Interviewer: The target is the protein component of ribonuclease P from Auritidibacter, part of the enzyme that trims precursor tRNAs.

Its sequence is: MLPRMNRIRKGKDFSRTIRSGTRAGGRNIVVSVAFQQQSENPEGLSPTRVGFITSKAVGNAVTRKTVQRRLRAAVASLFQEDHFPVGDHSSPAQDVVIRALPRSAQVDYHELRSDVAGQWLHAMKKMAQRDRTSMTEMAED

The starting design is a 63-residue minibinder: MREDRAVRIARFIVGAIRYEARQTEDPEERRRLRREAIRVIREFLGDGRHREEAEELLRLVEQ

Folding the sequences together gives this model.
């Protein structure tokens, strides 16, 4: 279970991550990431915050609840992984939204966790590349 | 401001690449990932402002 400090709590941060973040999609999920706003984190030491979307396209209410529970567990396990760089205070302060795709209901936990880890890393690589090439363009023209 | 952010981003990306390298058993893919990590370090930290941090990350990638 994710602590409250690791959850996206404000709708505006959720929406900003989806609309303005960088994303990577796998077979089972789409991950969107965005840096947290600097005015709220001047030292950049805030923990990673995560949100989840499990729409009706995934299945009925029981299926959606199961998929969401498995995604939460996958993220929690990655926070405990010494070699996965998201739980460290040296990590960039980021917001992450994970959207379940219909296939997420059909795969085992190991495949789901692997897809989350892979797409999270891929989205972060895209965000870092975008940040390196243009700081002013991140503020929107 | 960008200097602290550049170090944190470089550490994250290098860490992410090293995690990805642990997931593959293909030696050629591991070498490609190592080269990518070195490229990231030079791109983000190659201007000399973060020399110690860049050297630390290079040691991790090469060891």
């Amino acid at each position: 279970m994710l602590p409250r400090m690791n959850r996206i709590r404000k709708g505006k941060d959720f929406s900003r991550t989806i609309r303005s973040g960088t994303r990577a999609g796998g077979r089972n999920i789409v991950v969107s990431v965005a840096f947290q706003q600097q005015s709220e984190n001047p030292e950049g030491l805030s923990p990673t915050r995560v949100g989840f979307i499990t729409s009706k396209a995934v299945g009925n209410a029981v299926t959606r609840k199961t998929v969401q529970r498995r995604l939460r567990a996958a993220v929690a396990s990655l926070f405990q992984e010494d070699h996965f760089p998201v739980g460290d205070h040296s990590s960039p302060a980021q917001d992450v939204v994970i959207r379940a795709l219909p296939r997420s209901a059909q795969v085992d936990y190991h495949e789901l966790r692997s897809d989350v880890a892979g797409q999270w890393l891929h989205a972060m690589k895209k965000m870092a590349q975008r940040d390196r090439t243009s700081m002013t363009e991140m503020a929107e023209d | 401001m960008r200097e602290d952010r550049a170090v944190r981003i470089a550490r994250f990306i290098v860490g992410a690449i090293r995690y990805e390298a642990r997931q593959t058993e293909d030696p050629e893919e591991r070498r490609r990932l190592r080269r990518e990590a070195i490229r990231v370090i030079r791109e983000f930290l190659g201007d000399g402002r973060h020399r110690e941090e860049a050297e630390e990350l290079l040691r991790l990638v090469e060891q």

Where does it sit?

Designer: Against the target helix bearing L121, M124, K125 and A128, the strand bearing F35, and a loop that includes H83 and P92. The binder's first helix makes most of the contact, with help from its second. Nothing here is measured: structures and binding effects alike are computed.

Interviewer: The first trial pairs R5V with E36Q. Would one anticipate weaker binding than at the start?

Designer: Yes, weaker binding is predicted. Binder R5, in the first helix, lies against target F35 and forms a salt bridge with D131, while binder E36, in the second, grazes target K125. Both mutations remove a charge, but the variant cannot be placed reliably, so the cause stays open. The starting design remains the incumbent, the best so far.

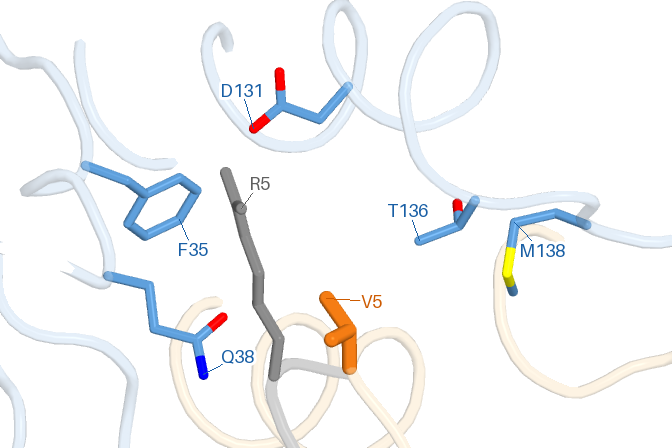
R5V, with the old side chain gray, the new one orange, and target residues including F35 and D131 blue. These views use one predicted model apiece and draw its polar contacts as dashes; the text counts only contacts that most of the models share.

Interviewer: Does a variant with F12M and E43R retain less affinity than the incumbent?

Designer: No, it is predicted to hold more, and both mutations carry forward. In the first helix, F12 touches target P85, V86, P92 and M124. As the binder shifts, M12 keeps the latter two and reaches target F35, Q94 and M127, perhaps because a flexible chain fits where a rigid ring cannot. In the second helix, R43 gives up the glutamate's contact with target R132. Neither mutation can take sole credit.

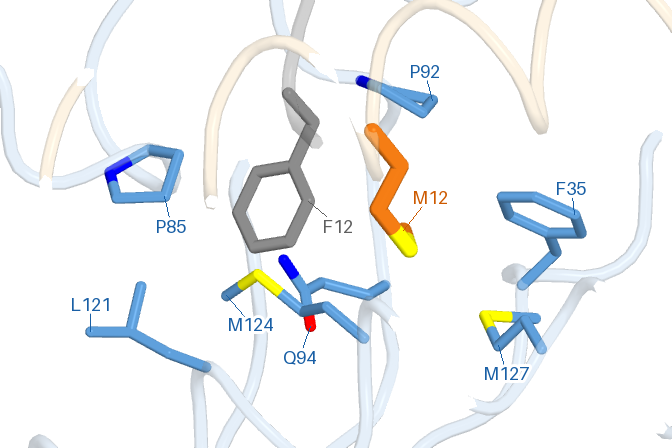
F12M among target F35, P85, P92, Q94, M124 and M127.

Interviewer: Any binding penalty from R22Y?

Designer: None; it's a large predicted bonus, and this becomes the incumbent. Arginine and tyrosine both rest against target H83 from the first helix, so the contacts alone don't explain it. A neutral aromatic ring may simply be a better partner for histidine than a positive side chain.

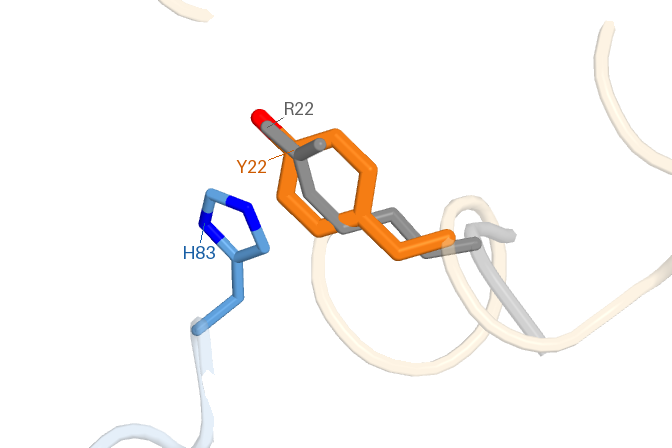
R22Y beside target H83.

Interviewer: What's the binding verdict on R5Q with F44V?

Designer: Unfavorable: weaker modelled binding, so the incumbent stays. Binder Q5 still meets target F35 but lacks the arginine's salt bridge to D131. In the second helix, the short V44 loses the phenylalanine's contact with target A128. Either loss could matter.

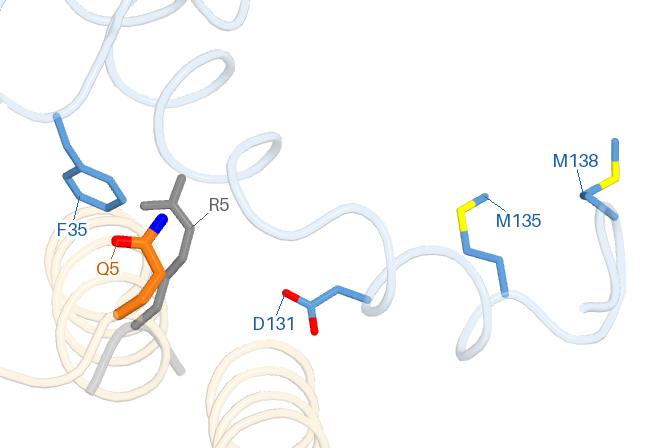
R5Q with target F35, D131, M135 and M138.

Interviewer: Tell me whether I9L with R43M loses or gains affinity.

Designer: It loses a great deal in the prediction, and neither is kept. Binder I9, in the first helix, touches target F35 and D131; leucine keeps both and adds M127. Nearby, binder M12 trades target V33 for M127. R43M removes a positive charge near target R132, which looks harmless. Leucine's different branching might disturb the packing, but the contacts don't account for so large a drop.

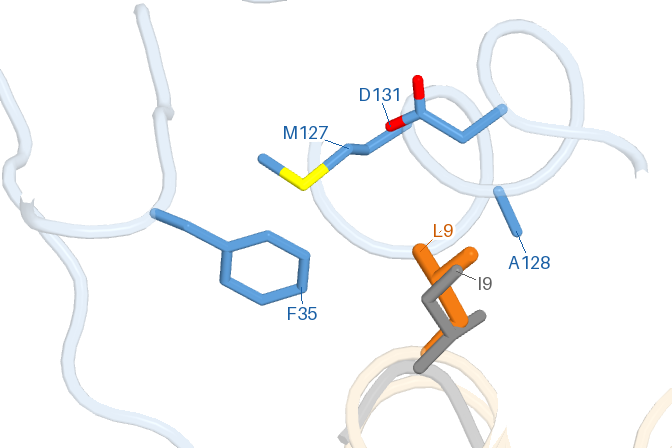
I9L with target F35, M127, A128 and D131.

Interviewer: Would I13Y bind more weakly than the incumbent, or more strongly?

Designer: More strongly, by the prediction, and it carries forward. This first-helix position lies against target K125 and A128 either way. Around it, binder I9 gains target A128, binder M12 gains target M127, and binder I17 gains target K125. The broader ring may help its neighbors settle against the target helix.

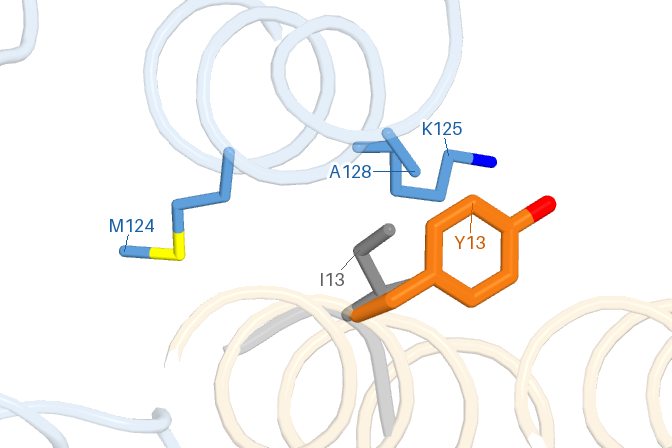
I13Y with target M124, K125 and A128.

Interviewer: Would one anticipate poorer binding from I17T with Y22H?

Designer: No, better binding is expected, and both join the incumbent. In the first helix, the smaller T17 only brushes target K125, where isoleucine sat against it, and binder E36 now forms a salt bridge with that lysine. Threonine may leave room for the charges to pair. Binder H22 keeps a ring against target H83. The trial doesn't separate the two effects.

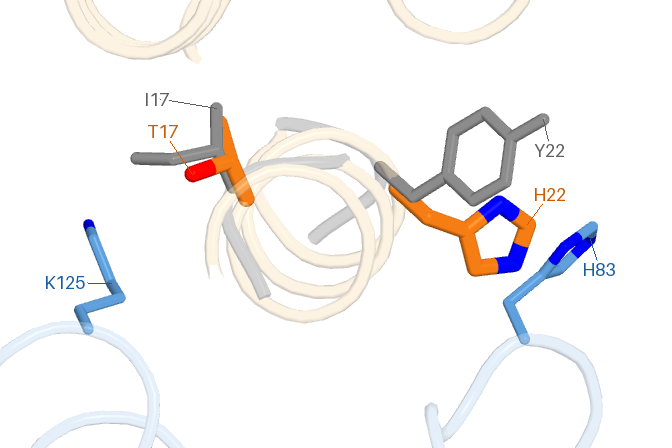
Y22H and I17T with target H83 and K125.

Interviewer: Does R5L with F44K retain less affinity?

Designer: No, computed affinity is about the same, so the incumbent stands. Binder L5 keeps target F35 and adds M135, M138 and A139. Binder K44 leaves target M135 but stays on A128, hydrogen bonding to its backbone. The bridge from binder E36 to target K125 disappears, so gains and losses may cancel.

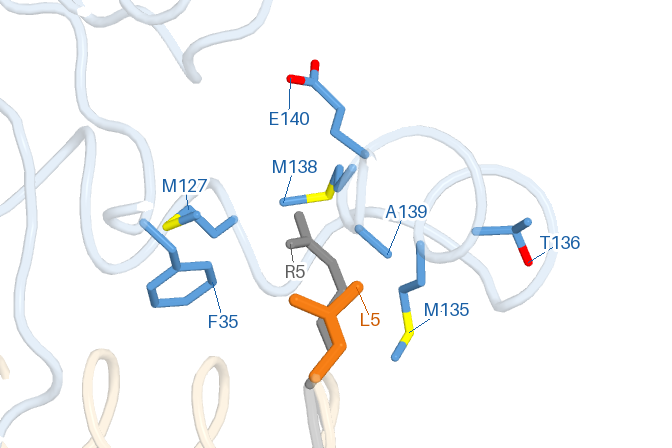
R5L with target residues including F35, M135, M138 and A139.

Interviewer: Any penalty from I9S?

Designer: Yes, a predicted binding penalty, so I9 stays. Serine keeps target A128 and hydrogen bonds to D131, but lets go of F35. The binder shifts: its R8 gains a salt bridge to target D131, while its R5 and M12 lose target F35 and V33, respectively. New polar contacts apparently don't repay the lost hydrophobic packing.

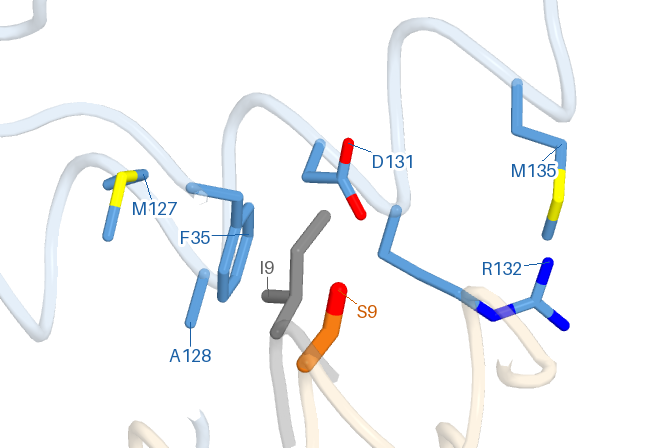
I9S with target residues including F35, A128 and D131.

Interviewer: And the verdict on I9S combined with H22Y?

Designer: Unfavorable: binding is predicted to weaken, and both are set aside. Binder S9 again exchanges target F35 for a hydrogen bond to D131, and the binder moves. Its Y22 touches target H83 just as histidine does. Since I9S is harmful alone, it is the likelier cause, and tyrosine doesn't rescue it.

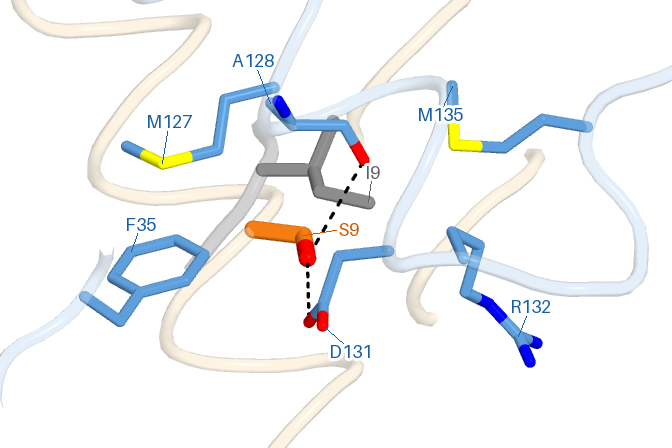
I9S amid target F35, M127, A128, D131, R132 and M135.

Interviewer: Does V40F lose or gain affinity?

Designer: It loses heavily in the prediction, so V40 remains. From the second helix, valine only skims target A128, whereas phenylalanine presses on A128 and Q129. The binder is displaced, and its R8, R11 and M12 lose target F35, P92 and V33, respectively. The ring seems to act as a wedge, buying local contact at the first helix's expense.

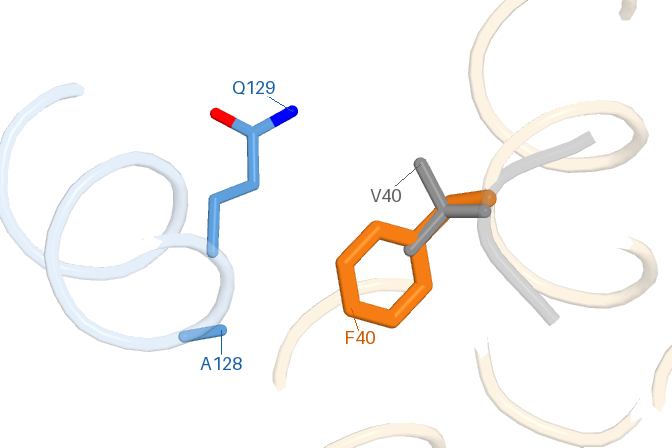
V40F beside target A128 and Q129.

Interviewer: Would R2H with L33D make binding weaker or stronger?

Designer: Probably neither; it is modelled as roughly equal, and the incumbent holds. In the binder's opening loop, H2 sits more closely on target Q38 than arginine does. In the second helix, D33 drops leucine's faint touch on target K125. Binder E36 also loses its bridge to that lysine, which suggests the bridge is dispensable.

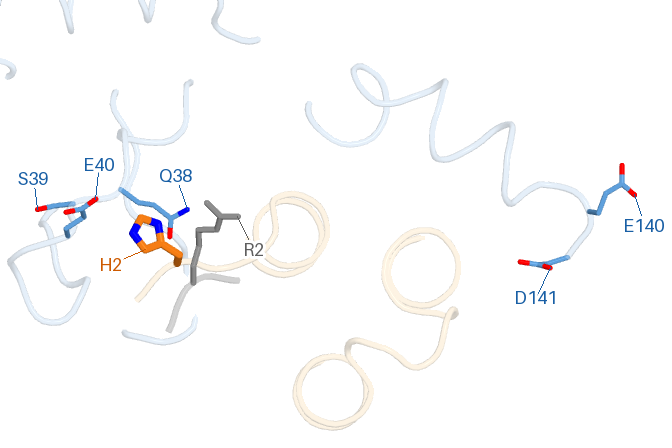
R2H with target residues including Q38, S39 and E40.

Interviewer: Would one anticipate D4S binding less well?

Designer: No, comparable binding is predicted, and it isn't adopted. Neither aspartate nor serine at this binder loop position makes lasting contact with the target, so there is probably little to gain or lose.

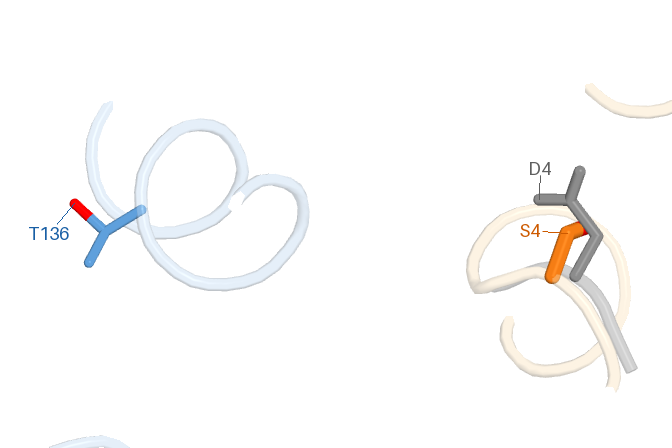
D4S with target T136.

Interviewer: Does A16V with R39E retain less affinity than the incumbent?

Designer: No, it is expected to retain about the same, so nothing carries forward. In the first helix, V16 meets target L121, M124 and K125, as alanine does. Position 39, in the second helix, has no stable target partner with either charge. Some packing elsewhere lapses, including binder M12 against target V33, without evident net cost.

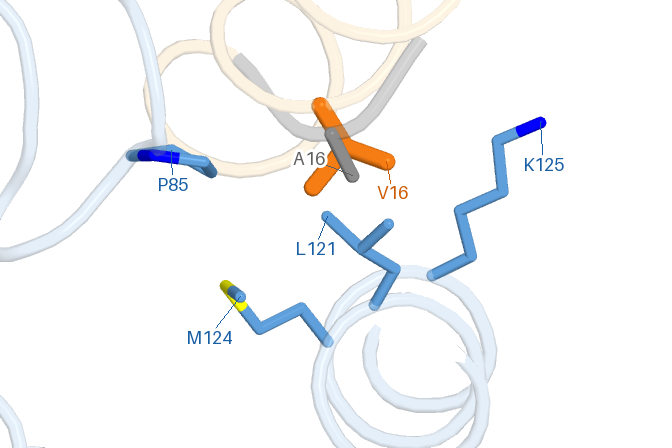
A16V with target P85, L121, M124 and K125.

Interviewer: Any penalty when A16V comes with F44M instead?

Designer: Yes, a computed binding penalty, and the incumbent stays. Binder V16 keeps the same partners, but M44 loses the phenylalanine's hold on target A128 and M135. That points toward F44M, though it isn't isolated. It fits the other variants at 44: the one with valine loses target A128 and fares worse, while the one with lysine keeps it and breaks even.

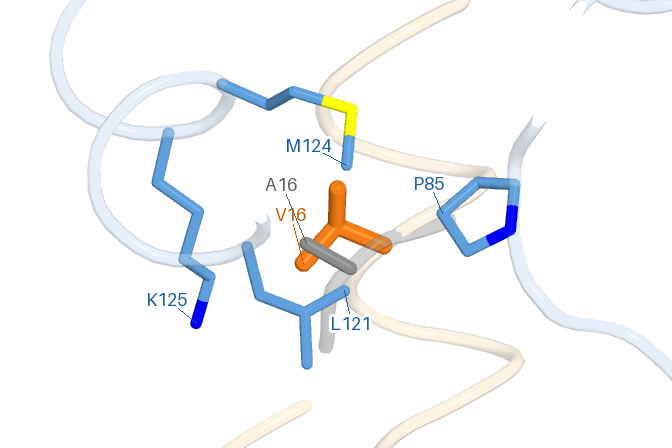
A16V amid target P85, L121, M124 and K125.

Interviewer: What's the verdict on R2P with R5L?

Designer: Indifferent: no real change in predicted binding, so neither is kept. Binder P2 gives up a marginal contact with target Q38, and binder L5 keeps target F35 while adding M135. Binder M1 also reaches target R132 and M135. Extra contact at this end seems to count for little.

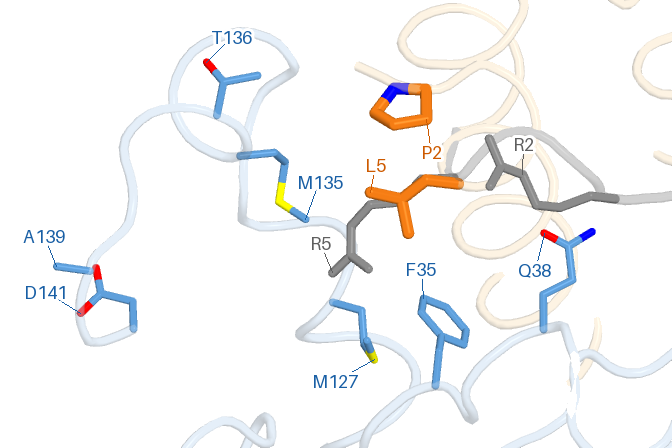
R5L and R2P with target residues including F35, Q38 and M135.

Interviewer: Which design comes out best overall?

Designer: The one carrying F12M, I13Y, I17T, R22H and E43R, which is predicted to bind far better than the start, with a confidently modelled interface.

Its sequence is: MREDRAVRIARMYVGATRYEAHQTEDPEERRRLRREAIRVIRRFLGDGRHREEAEELLRLVEQ

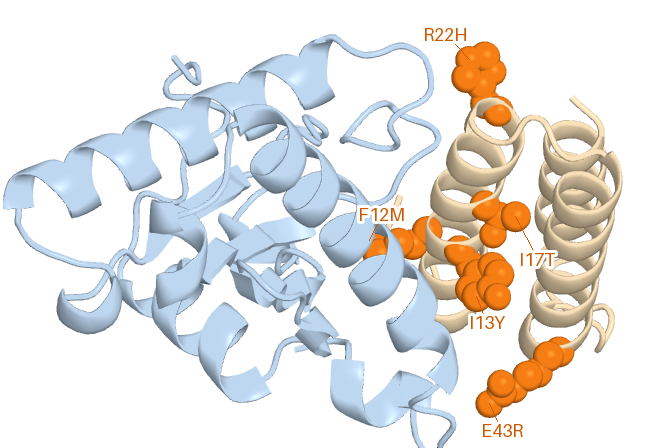
The whole final complex, with the target pale blue, the binder pale orange, and side chains that differ from the start as orange spheres.

Interviewer: So what does this target want from a binder?

Designer: The predictions favor a closely fitted, largely hydrophobic face on the first helix: isoleucine at 9 against target F35 and A128, methionine at 12 reaching target V33, F35, M124 and M127, tyrosine at 13 over target K125 and A128, and a small residue at 16. They favor a ring at 22, tyrosine or histidine, against target H83, next to binder Y19, which hydrogen bonds to target E81.

Around that face, binder E20 and E36 pair with target K125, binder R43 hydrogen bonds to the backbone of target A128, and binder position 44 seems to need a side chain that keeps touching that alanine. Binder positions 2 and 4 look tolerant. The predictions disfavor serine at 9, the pairing of I9L with R43M, and a bulky ring at 40, all of which add new contacts while loosening packing the first helix already has.